# Side-chain swaps in a minibinder for a grapevine MADS-box protein

The target is a MADS-box domain-containing protein from Vitis vinifera.

Target sequence: MARKKVKLQWIVDIVARKATYKKKVKGLMKNAKQIITVFRSRLENDQTKKVMNQENFTWQRIFKARDEVVKQQMKNRKKEIENLRIQ

Starting binder sequence: DDDDDDDDRVRIEAAIILAVIKSAVKEIKKDHDDLIKDIDQYVKDNGGDDPDAKENAKQTKKELTKEFKEVEKFLKNAKKLLFKN

Structure prediction before any mutation:
Amino acid sequence: MARKKVKLQWIVDIVARKATYKKKVKGLMKNAKQIITVFRSRLENDQTKKVMNQENFTWQRIFKARDEVVKQQMKNRKKEIENLRIQ
Amino acid sequence: DDDDDDDDRVRIEAAIILAVIKSAVKEIKKDHDDLIKDIDQYVKDNGGDDPDAKENAKQTKKELTKEFKEVEKFLKNAKKLLFKN
């Protein structure tokens, strides 16, 4: 009984974690593909750039926010390392 | 000369986009590695008593490995598209 309950809970936990992992993968590929497409279009054609600027504006805000989170995480990590060096 | 300044700005923008993508891939890799580790530990602890769990674990690891290979392939392609050289 206890062994079957542990097995079922483990399966449920793994299924949920796999679903979250797949969602992160899909989100990364979709979001990154869109911003890369806009970036490449800026380089290749001004008229294509005009069409993409409205989509890029929304994505620019999103990536700017994520970039600030990454910068803050890097600052926090540097602060943690510096605190360890002091003591 | 003016083209050189535009190239520097483009390379800086590409580097920022790549850094965001790499940060997300690093988080995905941690999740992947943790999942593989926990699945392997479960099979190690229980696999002799539960052949269905062993087979399920094997199939799940195969799917996770396939998906992470797609993430690595995507990252490689993203680098090419962002820097073009």

All structures and binding outcomes here are computed predictions, and none has been measured in an experiment.

## Variant 1

L64→H/E70→M/A78→I is expected to reduce affinity relative to the starting design, which remains the baseline. On the binder's second helix, H64 meets target Y21 as leucine did, M70 stays at the fringe of target M29, and the larger I78 reaches target I36. However, the binder shifts, and its first helix loses contacts with target Y21, L28 and F63. A local gain in packing may have come at the expense of the overall fit.

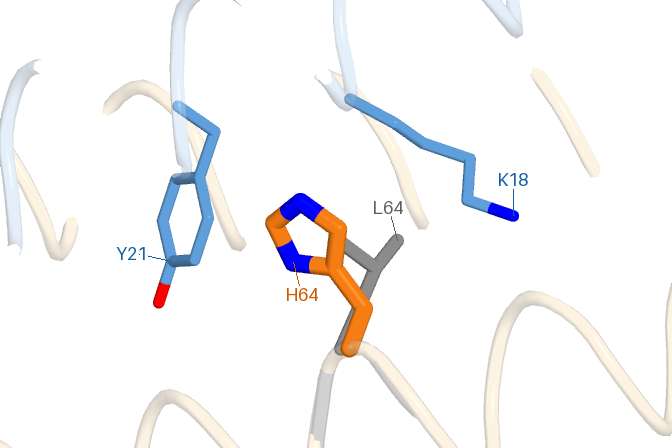
L64→H near target K18 and Y21, with the old binder overlaid on the new pose, the old side chain gray, the new one orange and target residues blue. Only one of the repeated predictions is pictured each time, with dashes for its possible hydrogen bonds; only those that persist from model to model count as bonds in the text.

## Variant 2

E13→M/A14→G/A53→I/A78→D is predicted to be severely damaging. In the first helix, M13 trades a salt bridge to target R42 for contact with target F39, while G14 nearly loses touch with that ring. Binder I53 reaches target K7, but D78 sets a charge against the hydrophobic target I36. The lost ion pair, glycine's weak helix propensity and the poorly matched aspartate are all plausible costs.

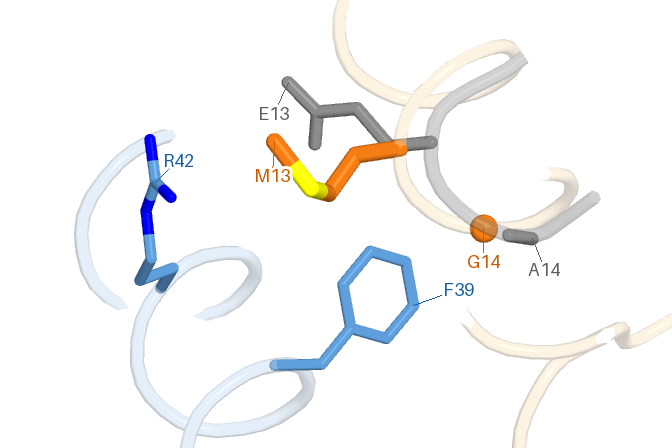
E13→M/A14→G beside target F39 and R42.

## Variant 3

I16→Y/S23→T/L64→W leaves predicted affinity about the same, so the baseline stands. Binder W64 extends beyond target Y21 to R17 and K18, binder Y16 finds target R66, and position 23 still has no lasting partner. The binder also moves, separating its V20 from target F63 and its L35 from target Y21. These gains and losses may cancel.

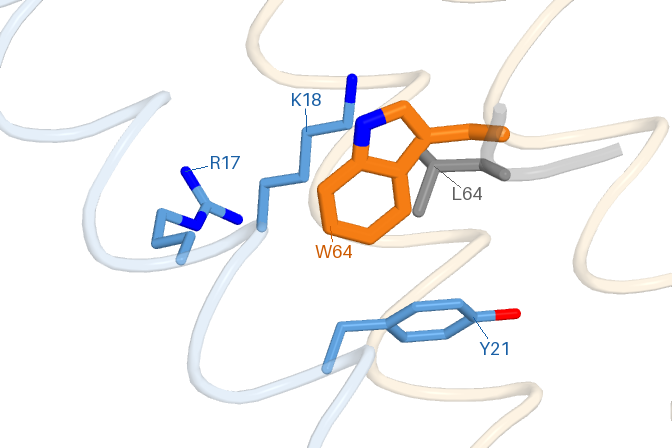
L64→W with target R17, K18 and Y21.

## Variant 4

H32→R/A53→V/E67→T/V71→L is expected to enhance affinity, and all four swaps enter the baseline. Where binder V71 touched only target V25, leucine also covers target L28 and M29. Binder T67 lies against target Y21 and V25, whereas glutamate lay against Y21 and K22. Binder V53 gains target K7, and binder R32 keeps histidine's contact with target Y21.

Salt bridges also form from binder D52 to target K7 and from binder E63 to target K22, although some packing elsewhere is lost. Uncharged side chains probably suit the hydrophobic patch around target V25, but no single swap can take the credit.

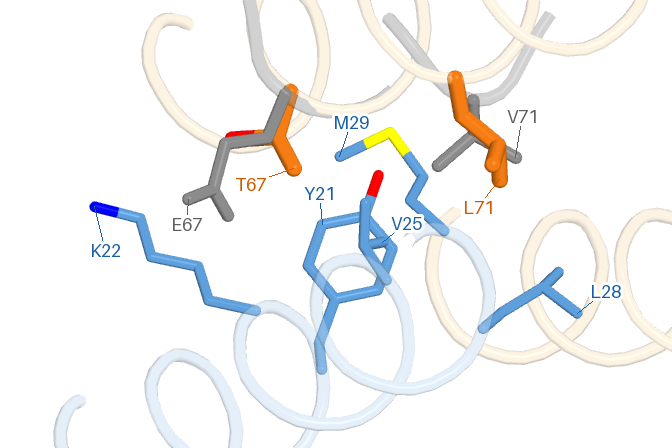
E67→T/V71→L facing target Y21, K22, V25, L28 and M29.

## Variant 5

R9→K/A24→L/D52→Q/V53→L is predicted to be tolerated, without a gain that would change the baseline. Binder L24 meets target L28 just as alanine did, and position 9 stays out of steady contact. Positions 52 and 53 both let go of target K7, which suggests that their salt bridge and packing near the end of the interface are dispensable.

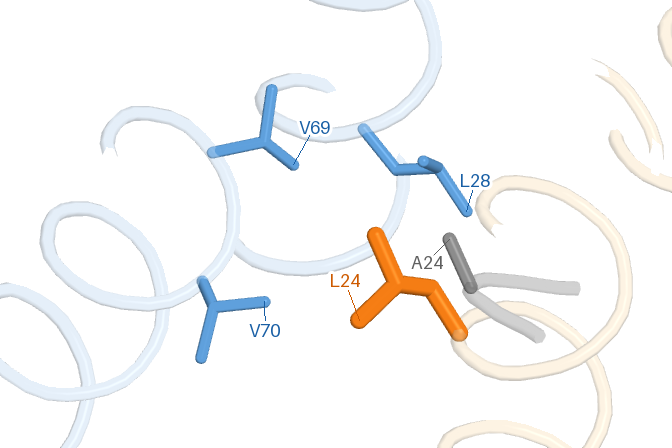
A24→L with target L28, V69 and V70.

## Variant 6

The calculation disfavors E27→F/R32→W/I39→V/L81→H, and it is dropped. The shorter V39 keeps target W10 but no longer reaches target I14. Binder H81 only grazes target I36 and R40, where leucine supplied packing and a backbone hydrogen bond. Binder W32 still meets target Y21, and F27 finds no partner. Thinner hydrophobic coverage at both ends of the site may outweigh new contacts from binder N56 and F68.

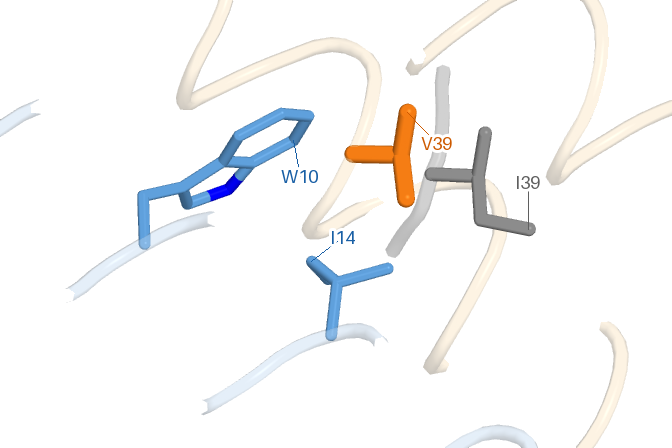
I39→V beside target W10 and I14.

## Variant 7

I12→M/I21→H/I28→V is a far poorer predicted binder. It cannot be placed reliably on the target, so only the old contacts offer clues. Binder I12 had no regular partner, I21 rested on target A32, and I28 sat among target Y21, K24, V25 and L28. A polar histidine may fit badly against the nonpolar target A32, though its effect cannot be separated from the others.

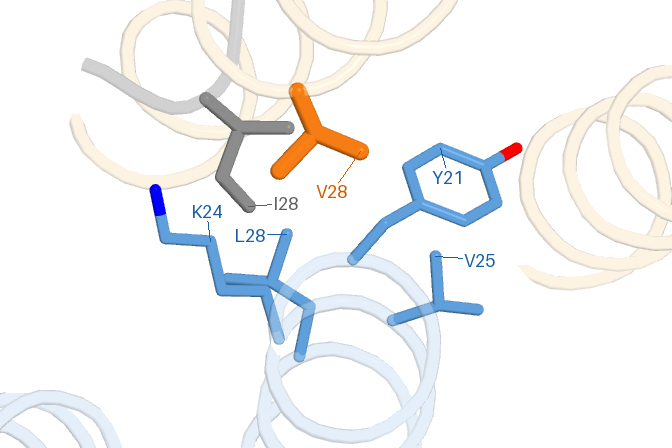
I28→V with target Y21, K24, V25 and L28.

## Variant 8

V10→L/D50→E/V53→M makes little difference to computed binding and is not kept. Binder L10 retains target L43 but loses target F39, while M53 preserves the packing against target K7. That lysine loses its salt bridges to binder positions 50, in the loop, and 52. They again look dispensable, perhaps because water competes well for peripheral charges.

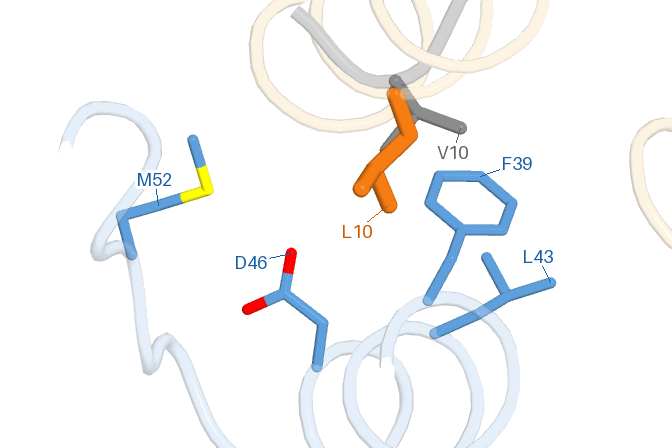
V10→L near target F39, L43, D46 and M52.

## Variant 9

With D31→E/D34→S/I39→L/Y42→H, expected affinity is essentially unchanged, and the baseline holds. Binder E31 keeps the salt bridge to target K24, and position 34 remains at the edge of target R17. Binder L39 still covers target W10 and I14, and H42 replaces tyrosine against target W10. Although binder V53 and T60 lose contacts, preserving an acid, an aliphatic chain and a ring appears sufficient here.

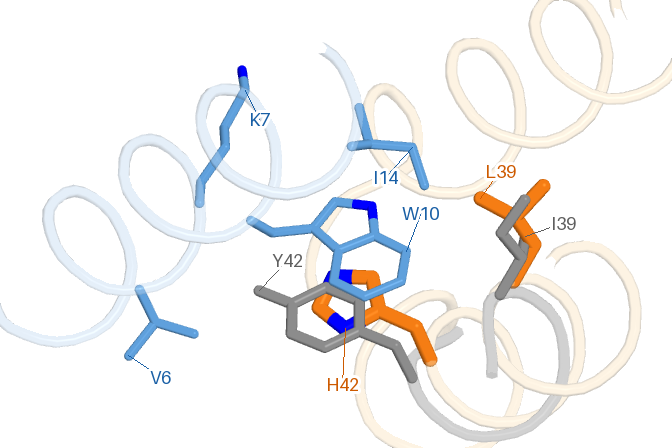
I39→L/Y42→H with target V6, K7, W10 and I14.

## Variant 10

R32→I/L35→Q/L82→I is strongly disfavored by the calculation, which yields no trustworthy arrangement of the complex. In the baseline, binder R32 touches target Y21, L35 touches target R17, and L82 spans target I36 and F39. Isoleucine branches close to the backbone and might fit poorly at 32 or 82, but without new contacts to inspect, the cause is unresolved.

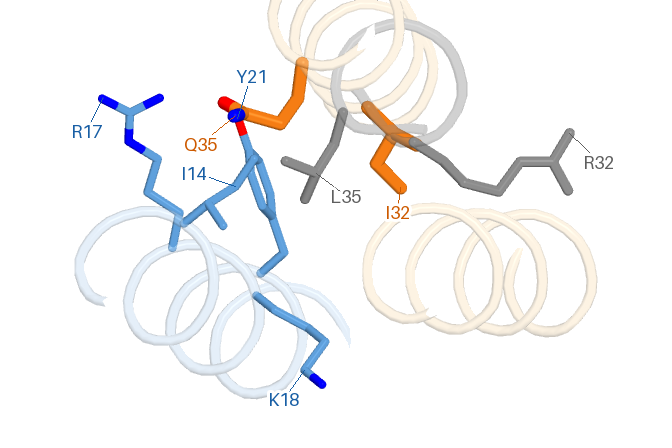
R32→I/L35→Q with target I14, R17, K18 and Y21.

## Variant 11

D52→I/N56→S/L81→E is predicted to be neutral and is not carried forward. Position 52 gives up its salt bridge to target K7, and S56 loses asparagine's faint contacts around target I11. Binder E81 stops packing against target I36 but keeps the backbone hydrogen bond to target R40. Since H81 lost that bond in variant 6, it may matter more than the leucine side chain.

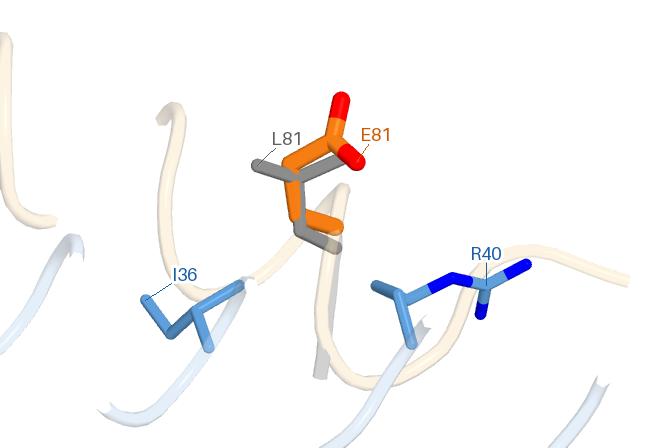
L81→E beside target I36 and R40.

## Variant 12

R32→H/T60→V/E63→D/K84→P comes out level in the calculation, leaving the baseline in place. Binder H32 keeps target Y21, V60 keeps target I14, and the shorter D63 still pairs with target K18 and K22. Binder P84 loses a backbone hydrogen bond to target R40, while L35 and L64 gain packing. The return to histidine suggests that R32 was not essential to variant 4's predicted gain.

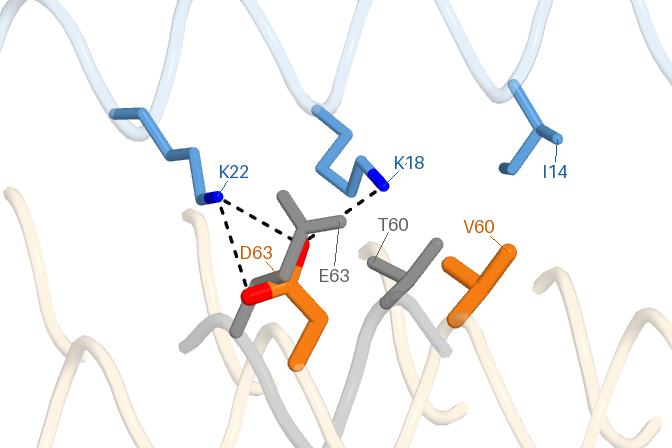
T60→V/E63→D facing target I14, K18 and K22.

## Variant 13

I12→R/A24→G/E63→D is expected neither to enhance nor to reduce affinity, and is set aside. Position 12 remains off the interface, where a charge should be easy to accommodate. Binder G24 mostly withdraws from target L28, and binder E13 leaves target F39. Binder D63 again bridges target K18 and K22, so either acid seems to serve.

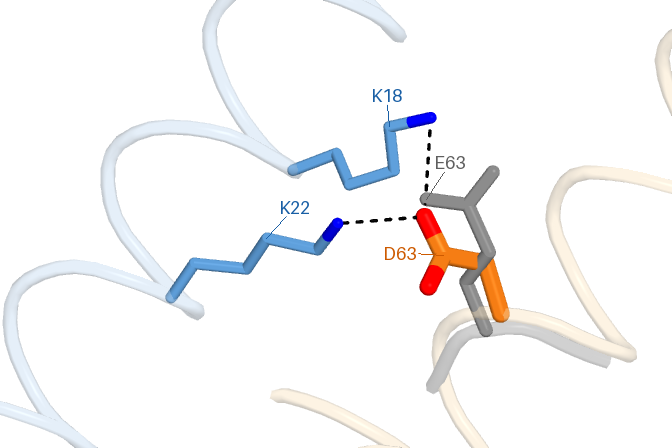
E63→D with target K18 and K22.

## Variant 14

E27→A/L35→M/E63→D is predicted to be tolerated but does not displace the baseline. The flexible M35 spreads from target R17 onto I14, K18 and Y21, while binder position 27 stays unengaged. This time binder D63 pairs only with target K18, and T60 loses target I14. Methionine's wider reach may be offset by those losses, or may simply be worth little.

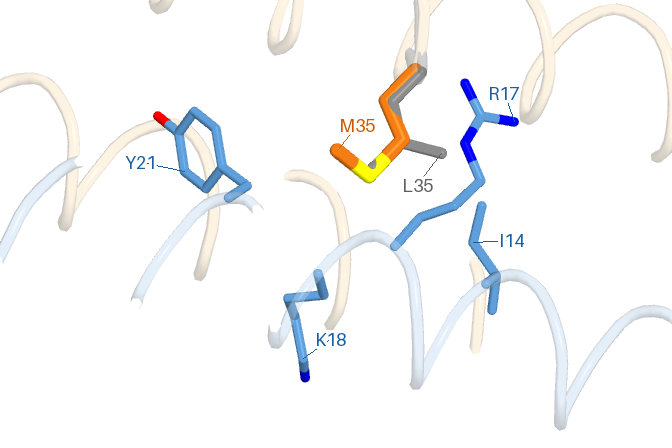
L35→M among target I14, R17, K18 and Y21.

## Variant 15

I12→R/I28→F/L35→Q is predicted to be advantageous and becomes the baseline. Binder F28 occupies isoleucine's place among target Y21, K24, V25 and L28, and gains a backbone hydrogen bond to that tyrosine as binder L64 loses one. Binder Q35 keeps target R17, and R12 has no steady partner. Binder D31 switches its salt bridge from target K24 to R17 and settles against target Y21, while binder V53 gains target W10.

The benefit may come from this rearrangement around target Y21, although no swap is isolated. Q35 was also present in variant 10, so it is evidently not damaging in every setting.

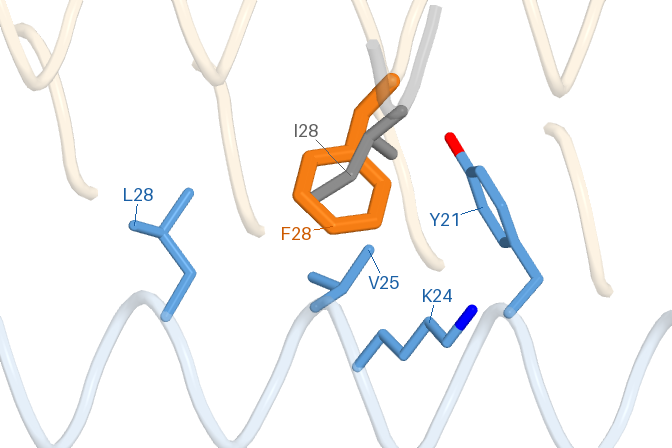
I28→F among target Y21, K24, V25 and L28.

## Variant 16

F28→D/Y42→K/E70→M is expected to reduce affinity sharply. Binder D28 touches and hydrogen-bonds to target Y21 but abandons target K24, V25 and L28. Binder K42 loses tyrosine's contact with target W10 and brings a positive charge near target R17. Binder I39 leaves target W10 too, while M70 remains marginal. A carboxylate beside a hydrophobic patch, charge repulsion and an uncovered tryptophan could each contribute.

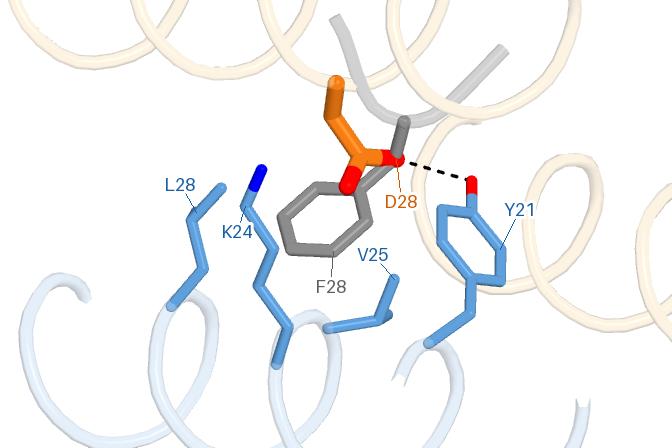
F28→D with target Y21, K24, V25 and L28.

## Variant 17

D6→E/V10→A/F28→A/K30→S is about as good a predicted binder as the baseline, which is retained. Binder E6 loses a salt bridge to target K50, A10 only brushes target F39 and L43, and position 30 stays free. Binder A28 keeps the packing and backbone hydrogen bond with target Y21 but loses phenylalanine's other contacts. A large ring therefore seems unnecessary at 28, and lost bulk alone is unlikely to explain variant 16.

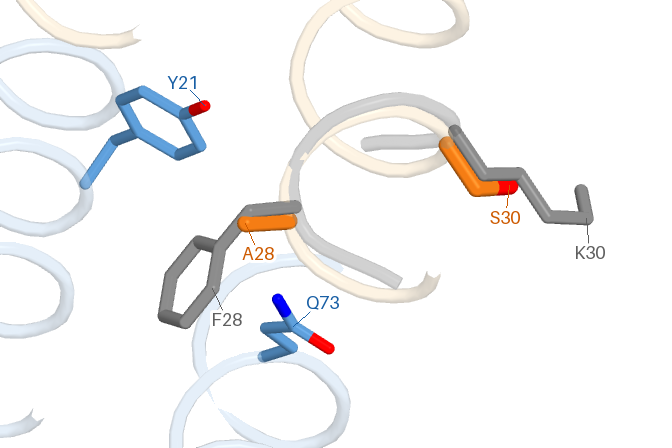
F28→A/K30→S with target Y21 and Q73, the old binder overlaid on the new pose.

## The resulting design

Variant 15 is the best design overall and a far better predicted binder than the start, with a confidently modelled interface. It carries I12→R/I28→F/H32→R/L35→Q/A53→V/E67→T/V71→L.

Final binder sequence: DDDDDDDDRVRREAAIILAVIKSAVKEFKKDRDDQIKDIDQYVKDNGGDDPDVKENAKQTKKELTKTFKELEKFLKNAKKLLFKN

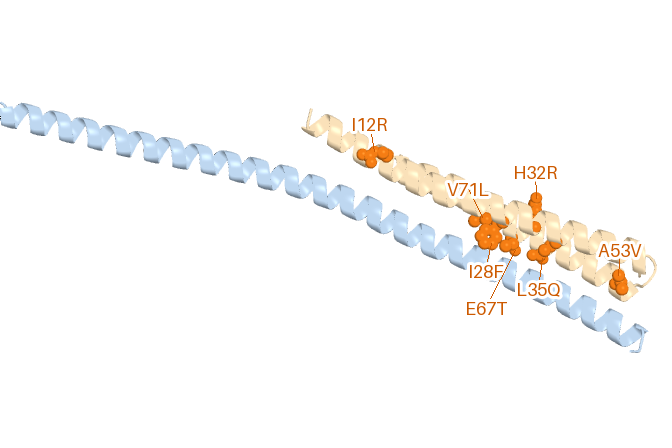
The whole final complex, with the target pale blue, the binder pale orange and side chains that differ from the start as orange spheres.

## What this target wants

The predictions favor two helices covering the target's long hydrophobic stripe from W10 to L43. Because the swaps came in groups, preferences at individual positions are inferences.

At the center, target Y21, V25, L28 and M29 appear to suit a nonpolar binder residue at 28, ideally with a backbone hydrogen bond to the tyrosine, alongside threonine at 67 and leucine at 71. Toward one end, the favored pattern is isoleucine or leucine at binder 39 and a ring at 42, together covering target W10 and I14. Toward the other, binder A14, I17, I21, F74 and L82 supply nonpolar surface for target A32, I35, I36 and F39, while position 81 holds a backbone hydrogen bond to target R40.

Acids at binder 13, 31, 38 and 63 complement the target's flanking arginines and lysines, whereas the salt bridges to target K7 seem optional. The predictions discourage combinations that put aspartate against the stripe at binder 28 or 78, histidine at 21 or 81, or lysine at 42, and those that strip the acid from 13 and the methyl group from 14. Extra bulk alone brings no dependable predicted gain, particularly when the binder shifts and loses contacts elsewhere.